How can a small protein grip a surface where oily side chains lie among charges of both signs? It has to cover the nonpolar ones without cutting the charged ones off from water or from a partner. That is the problem posed by the helices and loops of this target, a co-chaperone DjlA N-terminal domain-containing protein from Minwuia, shown here in what may be just one domain.

Target sequence: MALKMSPHSALVHVMVLTACADKELAEQEIILMSEMIRILPAFRGYDLDDLSADSESCLGYLEKEEGLEELMRDVADALPPRLAETAYALACDVAAADGEASQPELQVLMIIRQSLGVGRLPAAAIERGSRARMMAI

The starting design is an 83-residue minibinder that presents both strands and helices to the site.

Starting sequence: RPSLIAVKVTKDEDGRILFEYDFAKAEKLLRSMENDEIEYQKEMLQDILQYYRMAGTGSPEQIAQLEQLIAIAEKVLAERAAQ

This is the structural model for those sequences.
Amino acid sequence: MALKMSPHSALVHVMVLTACADKELAEQEIILMSEMIRILPAFRGYDLDDLSADSESCLGYLEKEEGLEELMRDVADALPPRLAETAYALACDVAAADGEASQPELQVLMIIRQSLGVGRLPAAAIERGSRARMMAI
Amino acid sequence: RPSLIAVKVTKDEDGRILFEYDFAKAEKLLRSMENDEIEYQKEMLQDILQYYRMAGTGSPEQIAQLEQLIAIAEKVLAERAAQ
């Protein structure tokens, strides 16, 4: 029996999945995720030294047959329902960091939203907030 | 809540994720949804297709899969409307 993923690791897996959707996971995305982890209350108690291992874990899911389905099931099982919108918001922010979301990122966001049960109105509000926050002058 | 999810991912030469759907599984999931949820799934898929069409990107295979998912959702809704 495998140990259940922690809520922190679940959030990291969501961010990594989104970050690697349209390109290889690179140092820039890891730095972005590190900065988000440092400042957000959802990550209090998370050891940043685990970010590399959690990133590798996420990528390992994606190498498996039906791995995306297994990943999202494990994430949904690990994540308290009250953090579903937080997870979606983190994904949207990661997608928005490079400009407008690409088609693979939009599909990943759709999958995350559906898997975590984020409704239409909350999802639209989160998407708009993320775009507003990430807009460049 | 049931979700429409790809069963396999691969990467193209640029590192982008390519999705593969199991349409029989997708149909079962769509049939488990209320009509407003099916319409929501359709709207999301149409938004993705619009992005592909406006940008001129996306493989024919990825586009065809999204079109097939939409067609399945429309089939389910049409069958329910005829009852």

All structures and outcomes here are computed, and none is measured in a laboratory. Each mutant is built on the best design so far, the incumbent, and compared with it.

## Positions 11 and 16

What do K11R and R16A do on the binder's strands? They are expected to help, and both are kept. Lys11 forms a salt bridge with the target's Glu24, whereas Arg11 hydrogen-bonds to the backbone of the target's Cys20. Ala16 rests against the target's Asp22 as arginine did, suggesting that a long side chain is unnecessary there. Neither substitution can claim the gain alone.

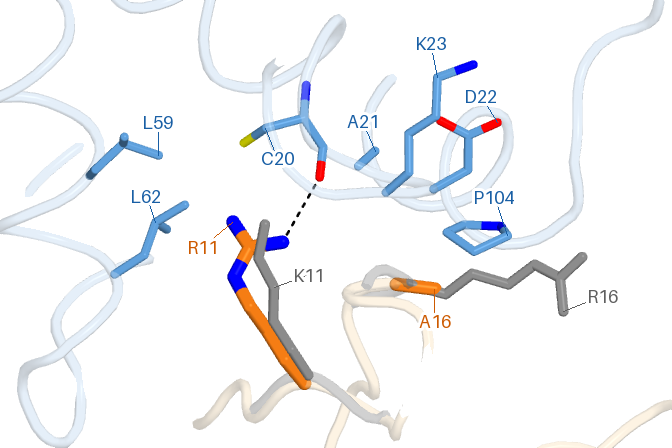
R16A and K11R near the target's Cys20, Ala21 and Asp22, with old side chains gray, new ones orange and target residues blue. The close-ups each come from a single predicted structure, whose polar contacts are dashed; the text goes by what most predictions agree on, which may be fewer bonds.

## Positions 19, 36 and 48

How does a mutant with F19D, D36M and I48Q fare? The combination is expected to hurt badly, and no reliable binding arrangement emerges. In the incumbent, Phe19 lies against the target's Leu68, Pro104, Gln107 and Ile111, while Ile48 meets its Leu106 and Gln107. The binder's Asp36 has no stable partner. Putting a charge into the largely oily surroundings of Phe19 is a plausible cause, though untested alone.

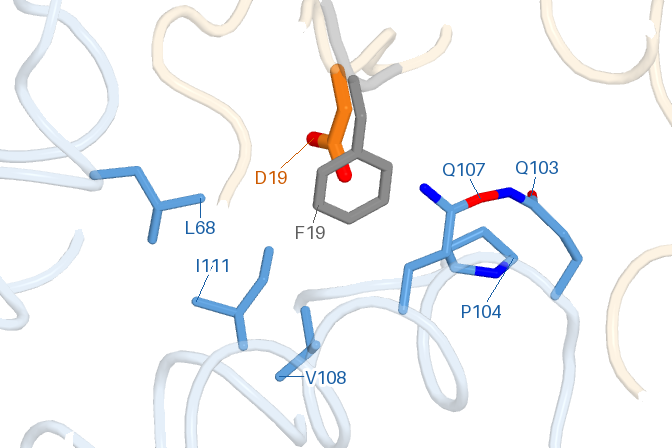
F19D laid onto the earlier design's pose, near the target's Leu68, Pro104 and Ile111.

## Positions 1 and 37

Do R1Y and E37D matter? They are expected to make little difference, so the incumbent stays. Arg1 only grazes the target's Ala76 and Ser115, while Tyr1 settles against its Ser115 and Gly117. Neither acid at binder position 37 holds a contact. The added packing at the chain's end brings no evident benefit.

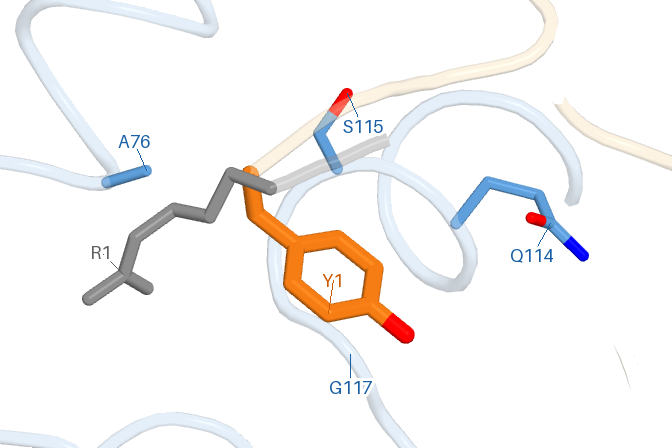
R1Y beside the target's Ala76, Ser115 and Gly117.

## Positions 2 and 19

What follows from P2K with F19H? This pair is expected to hurt severely, leaving the binder's placement uncertain. Pro2 scarcely reaches the target's Gln114, so suspicion falls on the loss of Phe19. Histidine keeps a ring, but a smaller, more polar one that probably suits the target's Leu68 and Ile111 poorly.

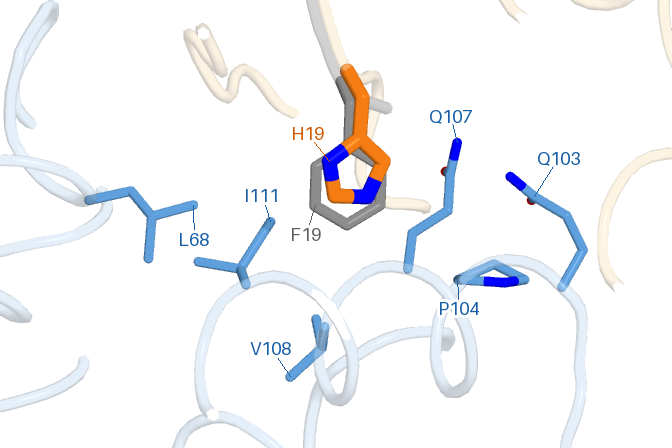
F19H among the target's Leu68, Pro104, Val108 and Ile111.

## Positions 14, 40 and 48

What about D14K, Y40E and I48T? The expected effect is roughly neutral, and none is kept. Binder position 14 skims the target's loop at Asp22 with either charge. Glu40 gives up tyrosine's packing on the target's Arg113 and Arg120, and Thr48 moves from its Leu106 and Gln107 to Met110. A new salt bridge from the binder's Asp47 to the target's Arg113 may offset the losses.

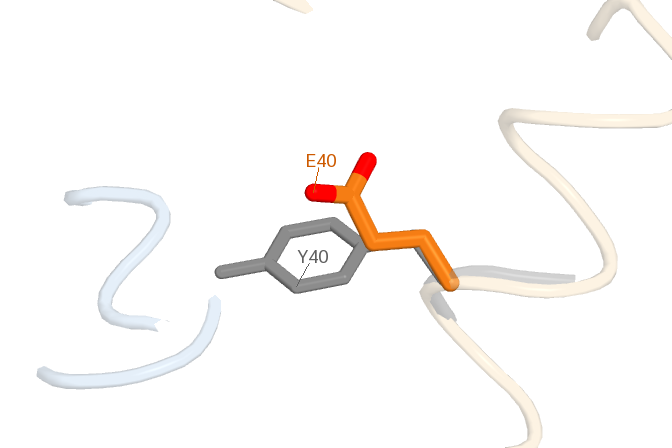
Y40E with the old binder laid onto the new pose and no target residue near enough to draw.

## Position 44

What happens with M44S on the binder's second helix? It is expected to help and joins the incumbent. Methionine packs against the target's Met110 and Arg113. Serine keeps the Met110 contact and hydrogen-bonds to Arg113, so a small hydroxyl seems a better neighbor for that charged group than a long nonpolar chain.

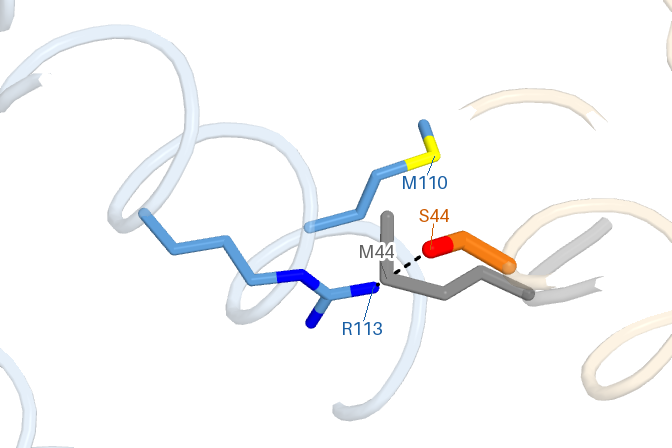
M44S next to the target's Met110 and Arg113.

## Position 1

Does R1K change anything? The prediction is essentially unchanged, and arginine stays. Arg1 now lies against the target's Ala76, Ser115 and Leu116, while lysine merely brushes Ser115. These contacts at the tip appear to contribute little.

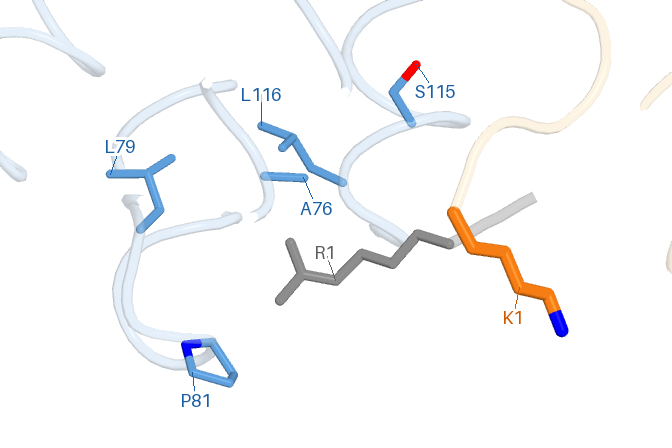
R1K near the target's Ala76, Ser115 and Leu116.

## Positions 16 and 43

How do A16G and E43K compare with the incumbent? They are expected to hurt and are dropped. Glycine loses alanine's packing on the target's Asp22 and may loosen the strand. Lys43 forfeits glutamate's salt bridge to the target's Arg120, which carries the same charge as lysine. The binder's Arg11 also loses its backbone hydrogen bond. Either substitution could be responsible.

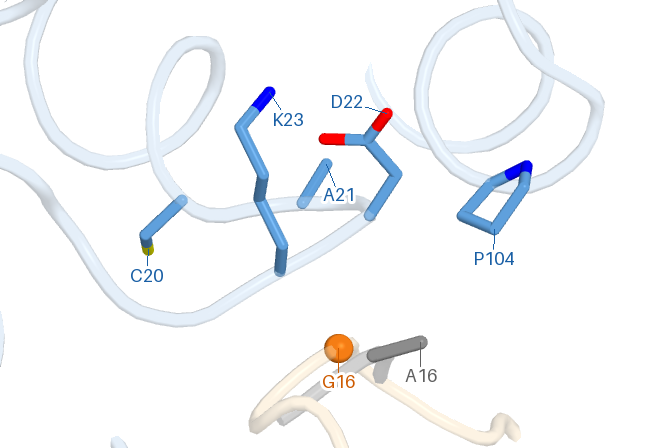
A16G beside the target's Ala21, Asp22 and Lys23.

## Positions 48 and 51

What comes of I48F with Y51R? The pair is expected to hurt, so it is set aside. Phe48 keeps the target's Leu106 and Met110 but trades its Gln103 and Gln107 for Leu109 and Arg113. Arg51 replaces tyrosine's packing on Leu106 with a salt bridge to the target's Glu127. The binder shifts, parting its Phe19 from the target's Pro104 and its Arg11 from the target's Cys20. That displacement may cost more than the new contacts repay.

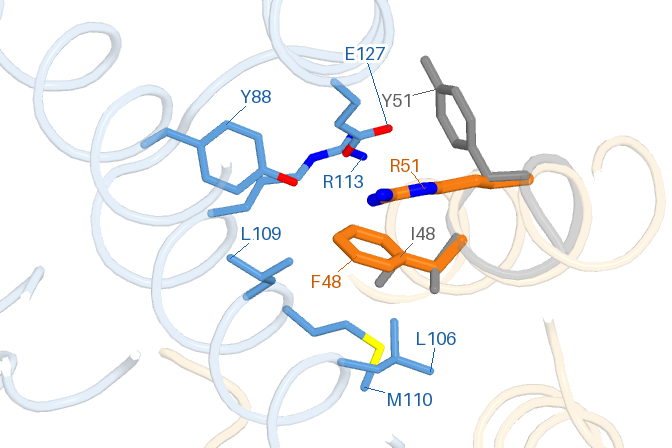
I48F and Y51R near the target's Leu106, Met110 and Glu127, with the old binder laid onto the new pose.

## Position 16

What does A16S do alone? It is expected to hurt, and alanine remains. Serine retains the packing on the target's Asp22 and even adds a hydrogen bond to its backbone, but the binder's Ile5 loses touch with the target's Leu68. The local contacts do not explain the decline, and an extra hydrogen bond is evidently no guarantee of improvement.

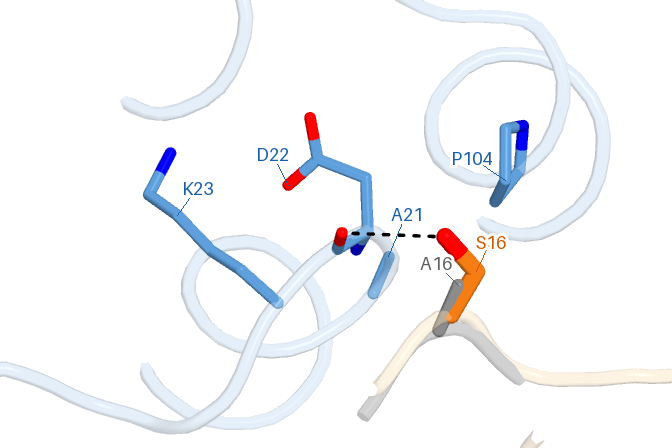
A16S beside the target's Ala21, Asp22 and Lys23.

## Positions 1, 40 and 51

Where do R1G, Y40Q and Y51K lead? Together they are expected to hurt greatly, and the mutant finds no dependable fit. It removes Arg1 from the target's Ser115 region, Tyr40 from its Arg113, Gly119 and Arg120, and Tyr51 from its Leu106. Positions 1 and 40 have tolerated other changes, so the losses may be cumulative.

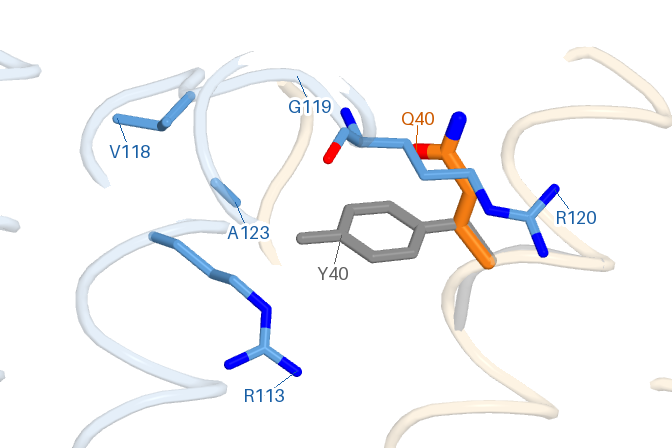
Y40Q laid onto the earlier design's pose, near the target's Arg113, Gly119 and Arg120.

## Position 21

What is the effect of Y21Q on the binder's second strand? It is expected to hurt a great deal. Tyr21 only lightly touches the target's Gln107, Met110 and Ile111, and glutamine holds no contact. Yet the binder shifts, and its Arg11 and Tyr40 lose their hydrogen bonds to the target. The ring may support the binder's shape or orientation, since its direct contacts hardly account for so large a loss.

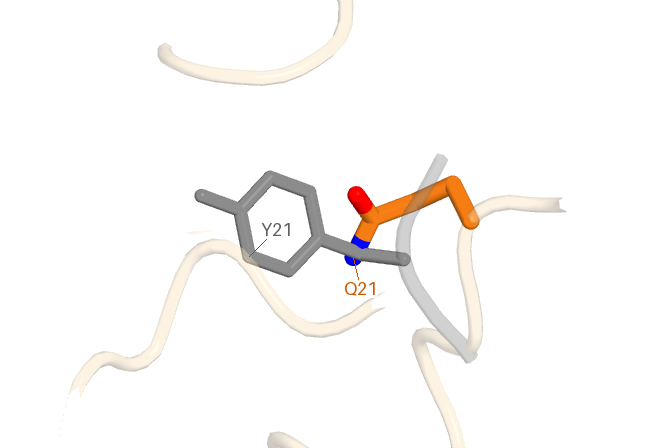
Y21Q with the old binder laid onto the new pose and no target residue within drawing range.

## Positions 17 and 41

How do I17L and Q41Y perform? They are expected to help, and this mutant becomes the incumbent. The binder's Leu17 preserves isoleucine's packing and backbone hydrogen bond with the target's Ala21. Tyr41 lies on the target's Met110, where Gln41 met its Gln114, and the binder's Lys8 gains a salt bridge to the target's Glu65. An aromatic ring suits methionine, although the two substitutions cannot be separated.

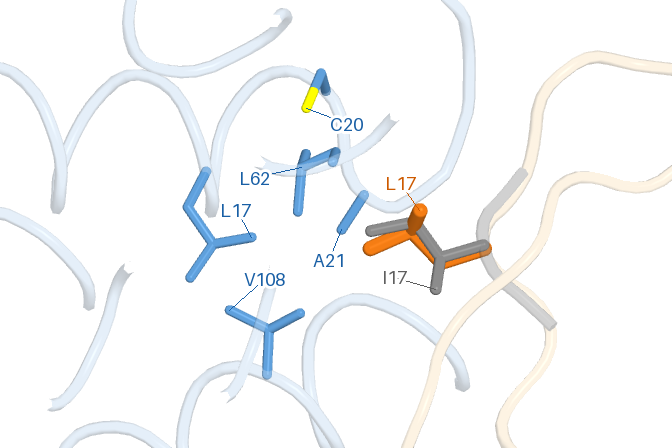
I17L near the target's Cys20, Ala21, Leu62 and Val108.

## Position 59

Does S59T make a difference? It is expected to leave things much as they are, and is not kept. Neither residue in this binder loop makes a lasting contact with the target, so the added methyl has nothing to cover there.

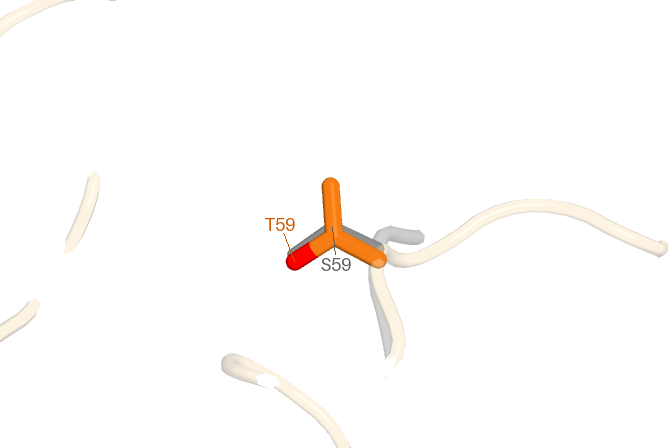
S59T, with no target residue close enough to show.

## Position 5

What does I5V do in the binder's opening loop? It is expected to help and is carried forward. Valine still meets the target's Leu68 and Glu69 but exchanges its Ile111 for Met72. The binder's backbone gains hydrogen bonds to the target's Glu69 at positions 4 and 5, and to its Arg73 at position 2. The shorter side chain probably lets the loop settle closer.

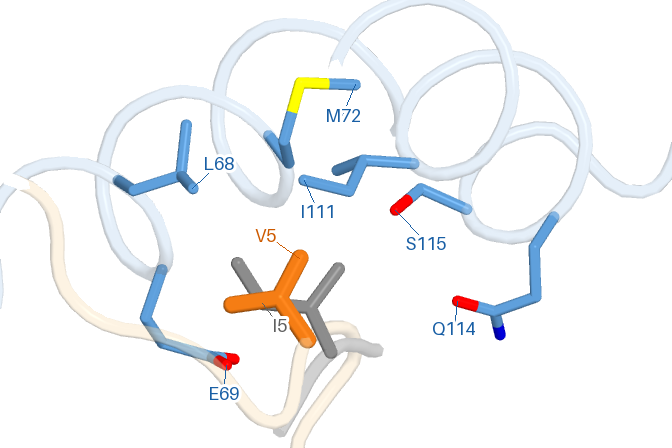
I5V among the target's Leu68, Glu69, Met72 and Ile111.

## Positions 45, 48 and 51

How do L45V, I48T and Y51K work together? They are expected to help, and all are kept. Val45 preserves leucine's contact with the target's Met110, which Thr48 joins after leaving its Leu106 and Gln107. Tyr51 lies by the target's Ser102 and Gln103, whereas Lys51 runs along Leu106 and forms a salt bridge with Glu127, despite the like charge of Arg113 nearby. I48T has also appeared in a neutral mutant and Y51K in a much poorer one, so their value may depend on context.

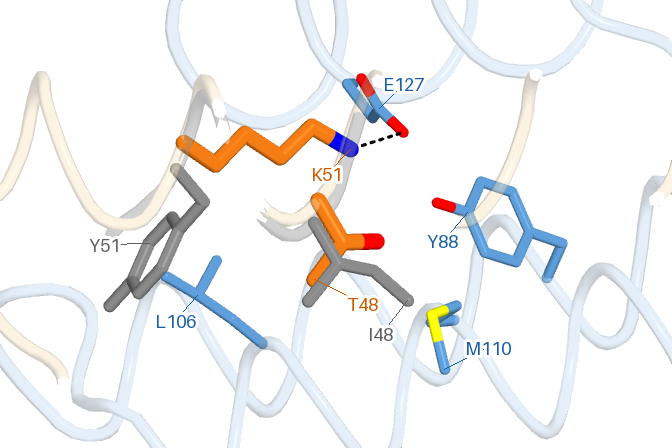
Y51K and I48T near the target's Leu106, Met110 and Glu127, with the old binder laid onto the new pose.

## The resulting design

The best design overall carries I5V, K11R, R16A, I17L, Q41Y, M44S, L45V, I48T and Y51K. It is predicted to be far better than the start, with a confidently modelled interface.

Final sequence: RPSLVAVKVTRDEDGALLFEYDFAKAEKLLRSMENDEIEYYKESVQDTLQKYRMAGTGSPEQIAQLEQLIAIAEKVLAERAAQ

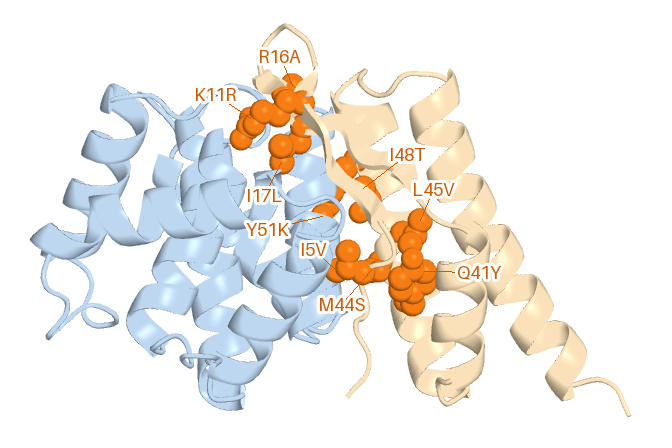
The whole final complex, with the target pale blue, the binder pale orange and side chains that differ from the start as orange spheres.

## What this target wants

On the binder's strands, the predictions favor aromatic rings: Phe19 against the target's Pro104, Val108 and Ile111, and Tyr21 beside its Gln107. Along the target's Cys20 to Asp22, they favor Arg11, Ala16 and a nonpolar residue 17 that pairs backbone to backbone. A compact Val5 suits the target's Leu68 and Met72.

On the binder's second helix, they favor small side chains (Ser44, Val45 and Thr48) around the target's Met110 and Arg113, flanked by Tyr40, Tyr41 and Tyr52. Complementary charges complete the modelled interface: binder Lys8 and Lys25 face the target's glutamates, Asp47 its arginines, and Lys51 its Glu127.

The predictions argue against glutamine at binder position 21 and serine at 16. On evidence from combined substitutions only, they also disfavor polar residues at 19, glycine at 16, lysine at 43 and phenylalanine at 48 paired with arginine at 51. Binder positions 1, 37 and 59 show little to gain.